The starting design is a small helical binder that lays its fourth helix across the target, the transcriptional regulator MntR from Lentisphaerota. No binding was measured here: every structure and every effect is a prediction.

Target sequence: MNIINSDSIDNLSIVLQEYLETINTLCQYHDDDHAHTKQIAEAMNVSMPSVVDALISLSKYKLINYRARYPVTLTPQGKEIAKTLAARQRQLYDFFCNVLSLDKAYSEEIACKLEHIVDEKLRNRISEFNSFLKKEKDAPNLINRFKKNYESL

Starting binder: SLAKVMKLVGLVDKAKKDAEEALKEAGEPQDPDSIRAESGEQLKKFGMSAEEVYDEFKELAQEEDDPPLKHYIRIYKGQAKRMIKAMEKAKQ

Here is the predicted structure of the unmutated complex.
Amino acid sequence: MNIINSDSIDNLSIVLQEYLETINTLCQYHDDDHAHTKQIAEAMNVSMPSVVDALISLSKYKLINYRARYPVTLTPQGKEIAKTLAARQRQLYDFFCNVLSLDKAYSEEIACKLEHIVDEKLRNRISEFNSFLKKEKDAPNLINRFKKNYESL
Amino acid sequence: SLAKVMKLVGLVDKAKKDAEEALKEAGEPQDPDSIRAESGEQLKKFGMSAEEVYDEFKELAQEEDDPPLKHYIRIYKGQAKRMIKAMEKAKQ
């Protein structure tokens, strides 16, 4: 029996992580906290058979509740993992946009692409650097000088 | 804001539903590209082109800092982009 938690998220394939994030997002903005398979297919821009295969896999990991012809819901574990994935993407976005001063659209795109590749070691180092910058009185001035010198990016 | 996002999402969803019904009543195919192209035409009933809807979602995504809402906006931006592509394909 495969149990997935925040420490073992990387055991899910990149594609399954994307499905879980998409399902969570769709669930958040529906009245009864569920996602229809047709909505998932359109969101992911994939065929319905591909969606079904992914849902079967996520159900085996106990991350979603799935039955044919019924809307999809997240288990509590599925919600927790989806929140962890969103937080990882936000961390990368903030680093690229607010520390490296890259534009918002580029920062969003690259954070989305890299989120599934970045390992725990790199994530922790970025988090430590962000915490260091928050304590440093001169960090806002330093970052602003960096931005002004290279803002054409 | 959330209210503006949900209004625009509602227009897209209704356009898709109306497109599905229009194609069904006409006996036309229900493939994804046919639905996307017809959805773009249905948006015109609400005073918006698919390009305008795409641009609105693009701006909303750039302005939004809340990750789940930002992701939701990107999902619908993608749908609008695919409507544009399907409409262009239908002209050829």
């Amino acid at each position: 029996m495969n149990i997935i938690n925040s420490d073992s998220i990387d055991n899910l394939s990149i594609v399954l992580q994307e499905y879980l994030e998409t399902i969570n997002t769709l669930c958040q903005y529906h009245d009864d906290d569920h996602a229809h398979t047709k909505q998932i297919a359109e969101a992911m821009n994939v065929s319905m058979p591909s969606v079904v295969d992914a849902l079967i896999s996520l159900s085996k990991y106990k991350l979603i509740n799935y039955r044919a012809r019924y809307p999809v819901t997240l288990t509590p574990q599925g919600k927790e993992i989806a929140k962890t994935l969103a937080a990882r993407q936000r961390q990368l976005y903030d680093f690229f946009c607010n520390v490296l001063s890259l534009d918002k659209a580029y920062s969003e795109e690259i954070a989305c692409k890299l989120e599934h590749i970045v390992d725990e070691k790199l994530r922790n180092r970025i988090s430590e650097f962000n915490s260091f910058l928050k304590k440093e009185k001169d960090a806002p001035n330093l970052i602003n000088r960096f931005k002004k010198n290279y803002e054409s990016l | 804001s959330l209210a503006k996002v949900m209004k625009l999402v509602g227009l897209v969803d209704k356009a898709k539903k109306d497109a599905e019904e229009a194609l069904k009543e006409a006996g036309e195919p229900q493939d994804p590209d046919s639905i996307r192209a017809e959805s773009g035409e249905q948006l015109k009933k609400f005073g918006m082109s698919a390009e305008e809807v795409y641009d609105e979602f693009k701006e909303l995504a750039q302005e939004e800092d809340d990750p789940p809402l930002k992701h939701y906006i990107r999902i619908y931006k993608g749908q609008a982009k695919r409507m544009i592509k399907a409409m262009e394909k239908a002209k050829q």

Along that helix, the binder's Leu69, His71, Tyr72 and Ile75 cover the target surface around Thr25 and Tyr29. Binder Arg74 forms a salt bridge with target Glu108, while binder Arg36 and Arg82 pair with target Glu42. Each step edits the baseline, meaning the best binder so far.

Problem: What happens when Pro67 to Leu is combined with Lys91 to Arg?

Solution: Predicted affinity is essentially unchanged, and neither edit is kept. Leu67 retains proline's contact with target Arg90 and also reaches Tyr93, but binder His71 loses its packing on target Thr22. Position 91 has no steady target contact with either side chain.

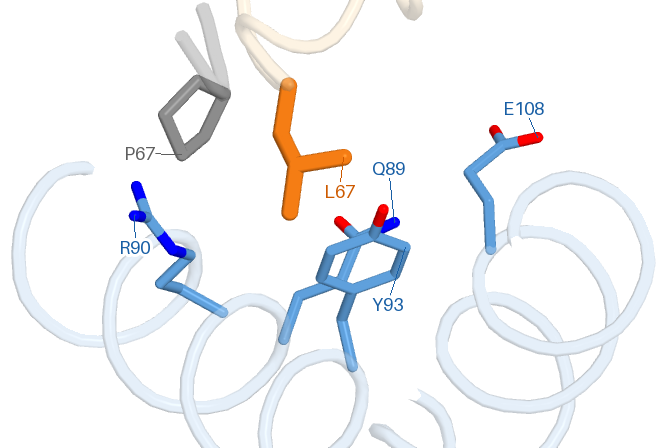
Pro67 to Leu near target Arg90 and Tyr93, with the old side chain gray, the new one orange and target residues blue. Each close-up shows one of several predicted models, with close polar atoms joined by dashes; a bond that most other predictions lack is treated as absent in the text.

Problem: How does the binder fare with Leu69 to Ile and Arg74 to Leu?

Solution: The modelled interaction gets much weaker, with no reliable placement on the target. Leu69 had packed against target Tyr29 and made a backbone hydrogen bond to it. Leucine at 74 cannot replace arginine's salt bridge to target Glu108, though either edit could be responsible.

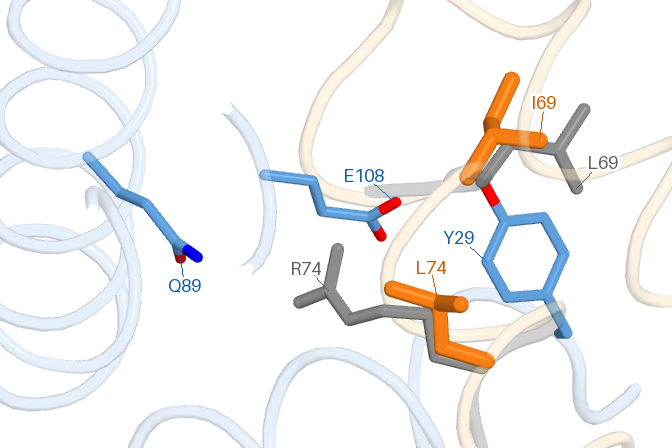
Leu69 to Ile and Arg74 to Leu, overlaid on the baseline pose near target Tyr29 and Glu108.

Problem: What about Leu69 to Val with Arg74 to Gln?

Solution: This pair is predicted to destabilize the complex severely, and the binder's position is again uncertain. Valine has less reach toward target Tyr29, and glutamine, though polar, offers target Glu108 no positive charge.

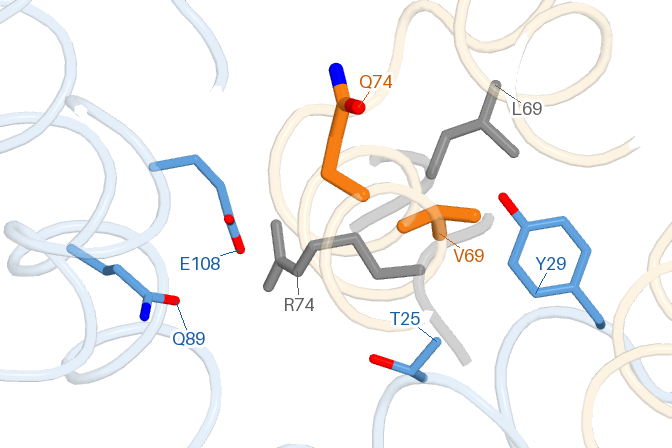
Leu69 to Val and Arg74 to Gln near target Tyr29 and Glu108.

Problem: What follows from Arg36 to Tyr, in the second helix, together with Tyr72 to Leu?

Solution: Predicted affinity decreases. Tyr36 only grazes target Glu42, giving up arginine's salt bridge there and its hydrogen bond to Asn45. Leu72 still packs on target Thr25 and Tyr29, but binder Ile75 loses touch with Thr25. New contacts elsewhere, including binder Asp66 bonding to target Tyr29, apparently cannot compensate.

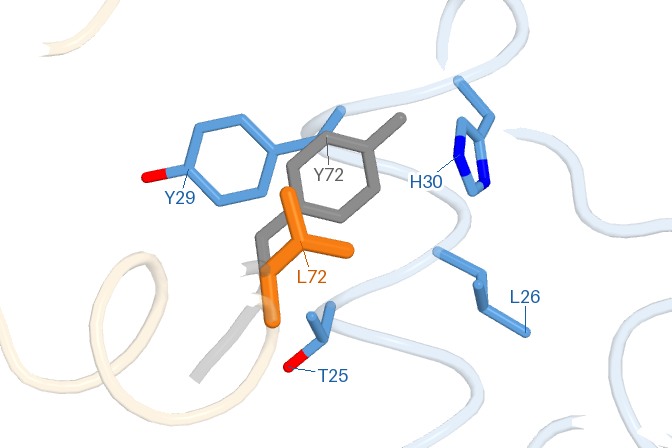
Tyr72 to Leu beside target Thr25 and Tyr29.

Problem: Where the loop enters the fourth helix, what do Asp65 to Asn and Pro68 to Trp do?

Solution: The binder is predicted to bind far more weakly, without a dependable pose. Asp65 had a backbone hydrogen bond to target Arg90, and Pro68 brushed target Thr25, Gln28 and Tyr29. Tryptophan may crowd that spot, or the lost negative charge may matter.

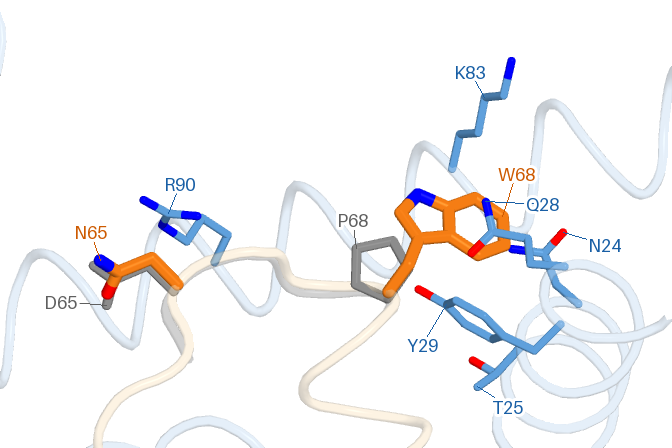
Asp65 to Asn and Pro68 to Trp, overlaid on the baseline pose near target Gln28, Tyr29 and Arg90.

Problem: What is the effect of Arg82 to Phe alone?

Solution: Predicted affinity decreases sharply. Phenylalanine still rests against target Asn45, but arginine's salt bridge to Glu42 and hydrogen bond to the Glu42 backbone are gone. Packing alone seems a poor substitute for these polar links.

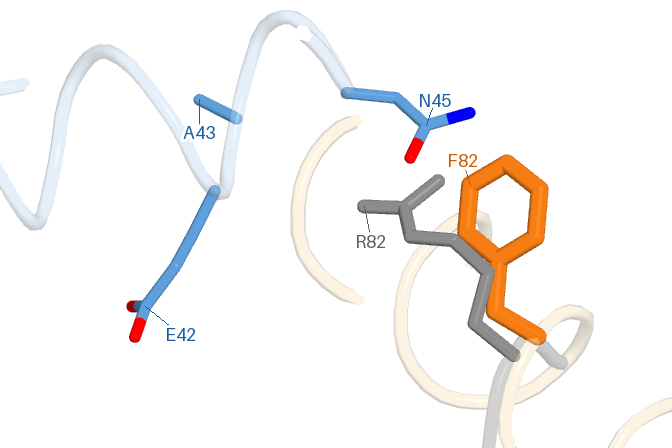
Arg82 to Phe beside target Glu42 and Asn45.

Problem: How does Pro67 to Leu perform alongside Pro68 to Asp?

Solution: The modelled interaction gets stronger, and both edits enter the baseline. Leu67 again adds target Tyr93, while binder His71 again loses target Thr22. Asp68 settles against target Gln28, which proline only skimmed, and its charge generally suits the start of a helix. Since Leu67 brought no gain when paired with Arg91, Asp68 probably matters, though it is never tested alone.

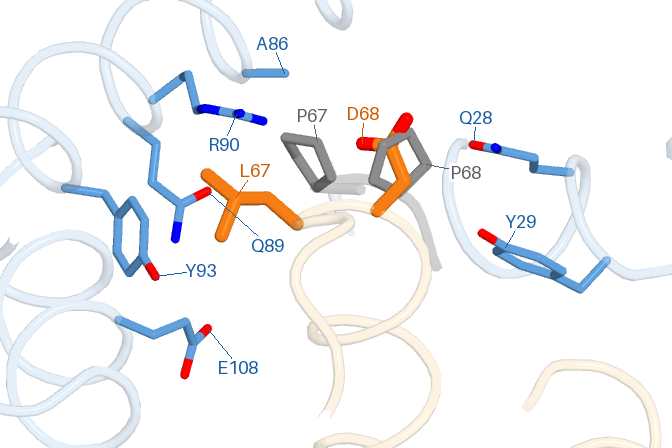
Pro67 to Leu and Pro68 to Asp near target Gln28, Arg90 and Tyr93.

Problem: From this baseline, what does Asp68 to Thr do?

Solution: It is predicted to destabilize the complex greatly. Threonine packs on target Thr25 and Tyr29 instead of Gln28. Binder Lys16 gains a salt bridge to target Glu42, but binder Arg36, Arg74 and Gln79 lose a hydrogen bond to target Asn45, packing on Glu108 and packing on Glu42, respectively. The branched side chain may shift how the whole binder sits.

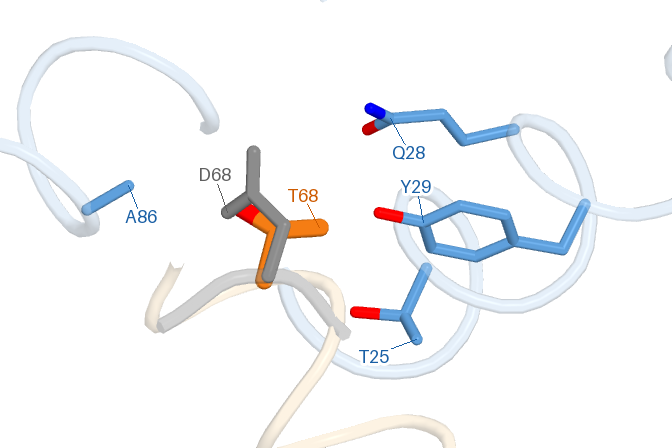
Asp68 to Thr among target Thr25, Gln28 and Tyr29.

Problem: What comes of Leu67 to Met plus Ile75 to Phe?

Solution: This variant is predicted to bind more weakly. Met67 keeps leucine's partners, target Arg90 and Tyr93. Phe75 adds target Thr22 to isoleucine's Thr25, Leu26 and Ala43, while binder His71 stops packing on target Glu21. The ring may be too bulky, but the edits are not separated.

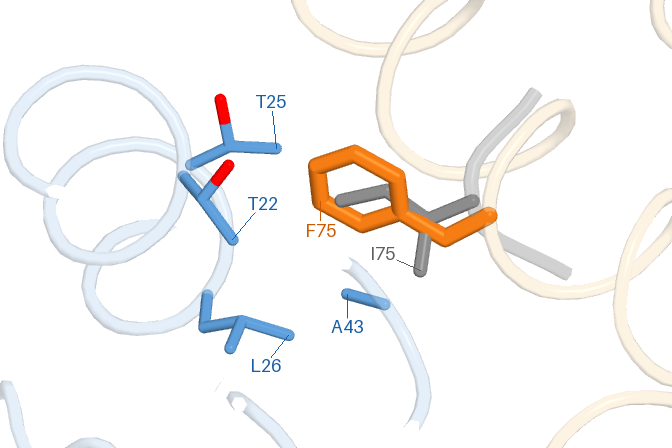
Ile75 to Phe among target Thr22, Thr25, Leu26 and Ala43.

Problem: Does Glu56 to Ala, in the third helix, make a difference?

Solution: Predicted affinity stays about level, so Glu56 remains. Neither side chain holds a steady target contact. A salt bridge appears between binder Lys16 and target Glu42, without evident benefit.

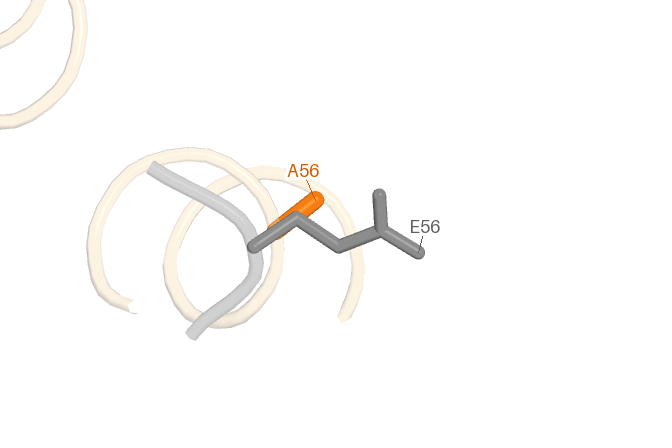
Glu56 to Ala, with no target residue close enough to draw.

Problem: How does the complex respond to His71 to Tyr and Arg74 to Tyr?

Solution: The modelled interaction gets far weaker, and no trustworthy pose emerges. His71 had packed on target Glu21 and Thr25 and hydrogen-bonded to Thr25, where a larger ring may fit poorly. Tyr74 also removes the charge facing target Glu108, a plausible but unisolated cause.

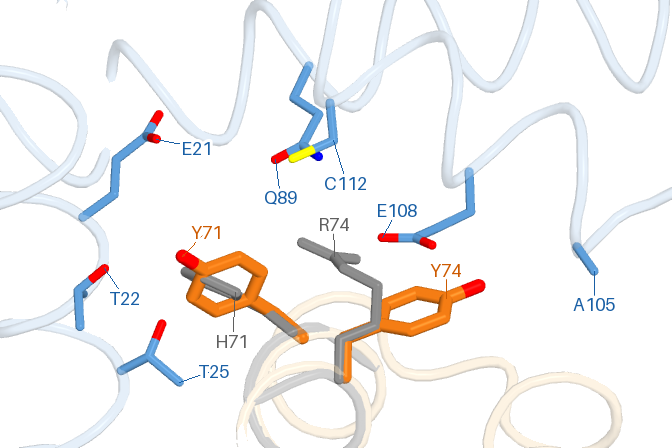
His71 to Tyr and Arg74 to Tyr, overlaid on the baseline pose near target Glu21, Thr25 and Glu108.

Problem: What results from Gln62 to Phe with Leu69 to Ile?

Solution: Predicted affinity decreases. Gln62 lightly touched target Lys104 and Ala105, whereas Phe62 finds no steady partner. Ile69 packs on target Tyr29 but loses the backbone hydrogen bond, although binder Tyr72 gains a bond to target His30. A pose survives with Ile69 here, suggesting that removing Arg74 contributed to the earlier collapse with this edit.

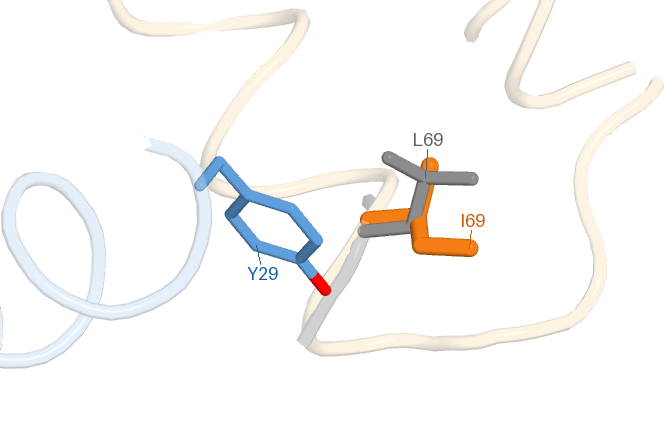
Leu69 to Ile beside target Tyr29.

Problem: What does Arg82 to Leu do?

Solution: Predicted affinity decreases steeply, and the binder cannot be placed with confidence. Like phenylalanine, leucine can offer target Glu42 neither a charge nor a side-chain hydrogen bond, which likely explains both results.

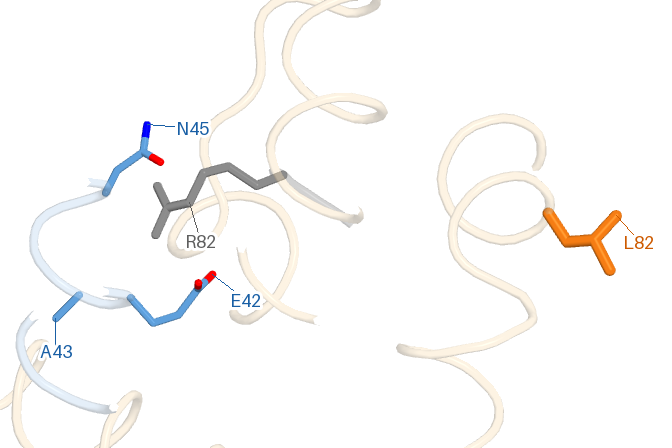
Arg82 to Leu, overlaid on the baseline pose near target Glu42 and Asn45.

Problem: In the first helix, how does Leu2 to Met fare?

Solution: The modelled interaction is about as strong as before, and Leu2 stays. Both side chains pack on target Tyr29, which appears to accept either hydrophobic partner.

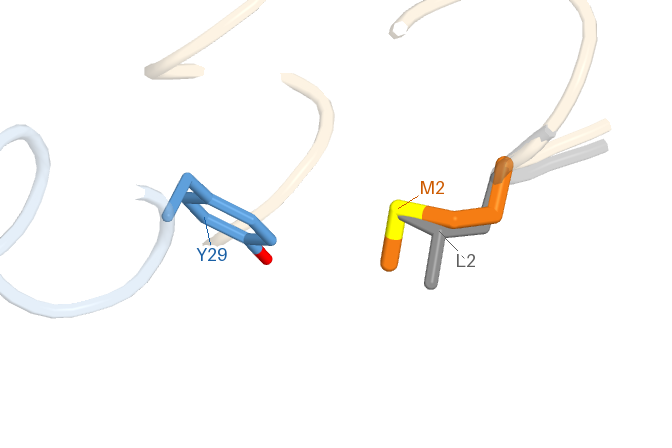
Leu2 to Met beside target Tyr29.

Problem: What is the outcome of His71 to Arg?

Solution: Predicted affinity hardly moves, so the baseline keeps His71. Arginine preserves the packing on target Glu21 and Thr25, trading the Thr25 hydrogen bond for salt bridges to target Glu21 and Glu115 and a hydrogen bond to Gln89. The contacts do not explain why this brings no gain.

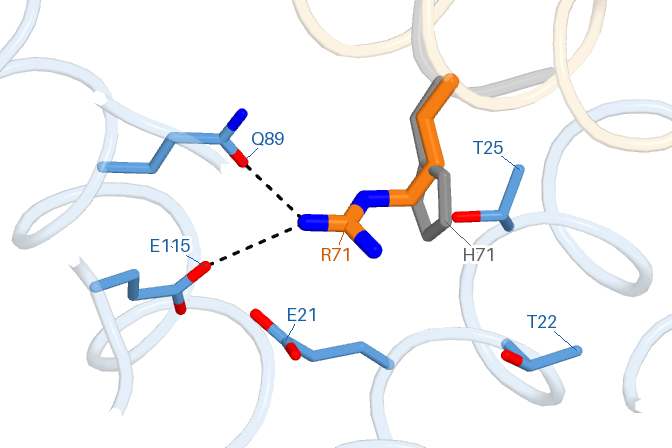
His71 to Arg among target Glu21, Thr25, Gln89 and Glu115.

Problem: What happens with Ile75 to Trp?

Solution: The edit is predicted to destabilize the complex badly, leaving the binding arrangement unresolved. Isoleucine nestled among target Thr25, Leu26 and Ala43. That space is probably too small for tryptophan, consistent with the decline in the Phe75 variant.

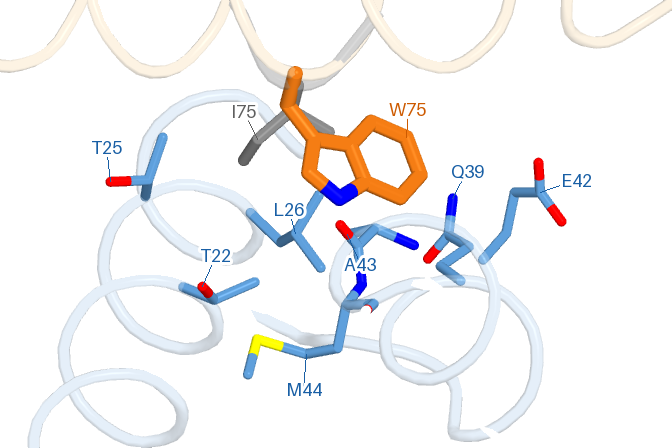
Ile75 to Trp, overlaid on the baseline pose near target Thr25, Leu26 and Ala43.

Problem: How does Lys70 to Gln affect the interaction?

Solution: The binder is predicted to bind more tightly, and the edit is kept. Lysine packed on target Glu108 without a salt bridge. Glutamine retains that packing, adds target Tyr93 and Lys104, and hydrogen-bonds to Tyr93. A neutral amide may sit more comfortably beside the positive Lys104. Nearby, binder Gln62 now bonds to target Asp103, and binder Leu67 reaches target Glu108.

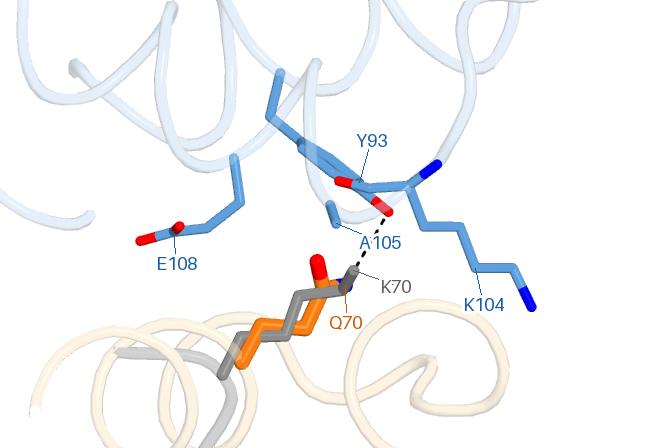
Lys70 to Gln among target Tyr93, Lys104 and Glu108.

The best design carries Pro67 to Leu, Pro68 to Asp and Lys70 to Gln. It has a confidently modelled interface and is predicted to bind far more tightly than the starting design.

Final binder: SLAKVMKLVGLVDKAKKDAEEALKEAGEPQDPDSIRAESGEQLKKFGMSAEEVYDEFKELAQEEDDLDLQHYIRIYKGQAKRMIKAMEKAKQ

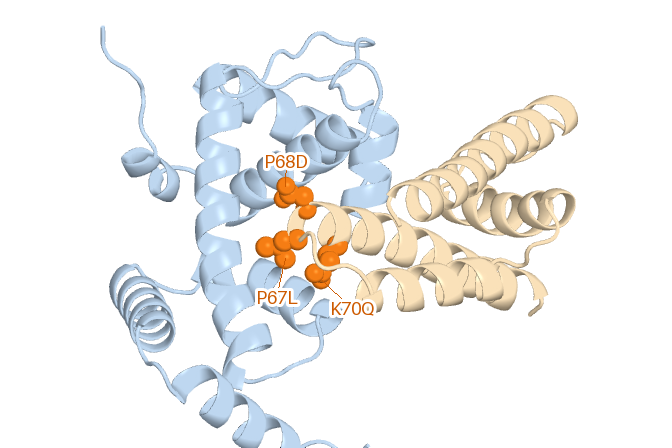
The final complex, with the target pale blue, the binder pale orange and the changed side chains as orange spheres.

The predictions favor a binder whose fourth helix combines snug packing with well-placed charges. The clearest requirement is Arg82 against target Glu42, where hydrophobic replacements are very costly. Arg74 facing target Glu108 and Arg36 facing Glu42 also look worth keeping, although both were only changed alongside other edits. In the middle, the models favor Leu69 and Tyr72 against target Tyr29, histidine or arginine at 71 over target Thr25, and a compact Ile75 by target Ala43.

Near the start of that helix, they favor Leu67 on target Arg90 and Tyr93, paired with Asp68 at target Gln28, and a neutral, hydrogen-bonding Gln70 beside target Tyr93. They argue against threonine at 68, large rings at 75 and exchanging the interface arginines for uncharged side chains.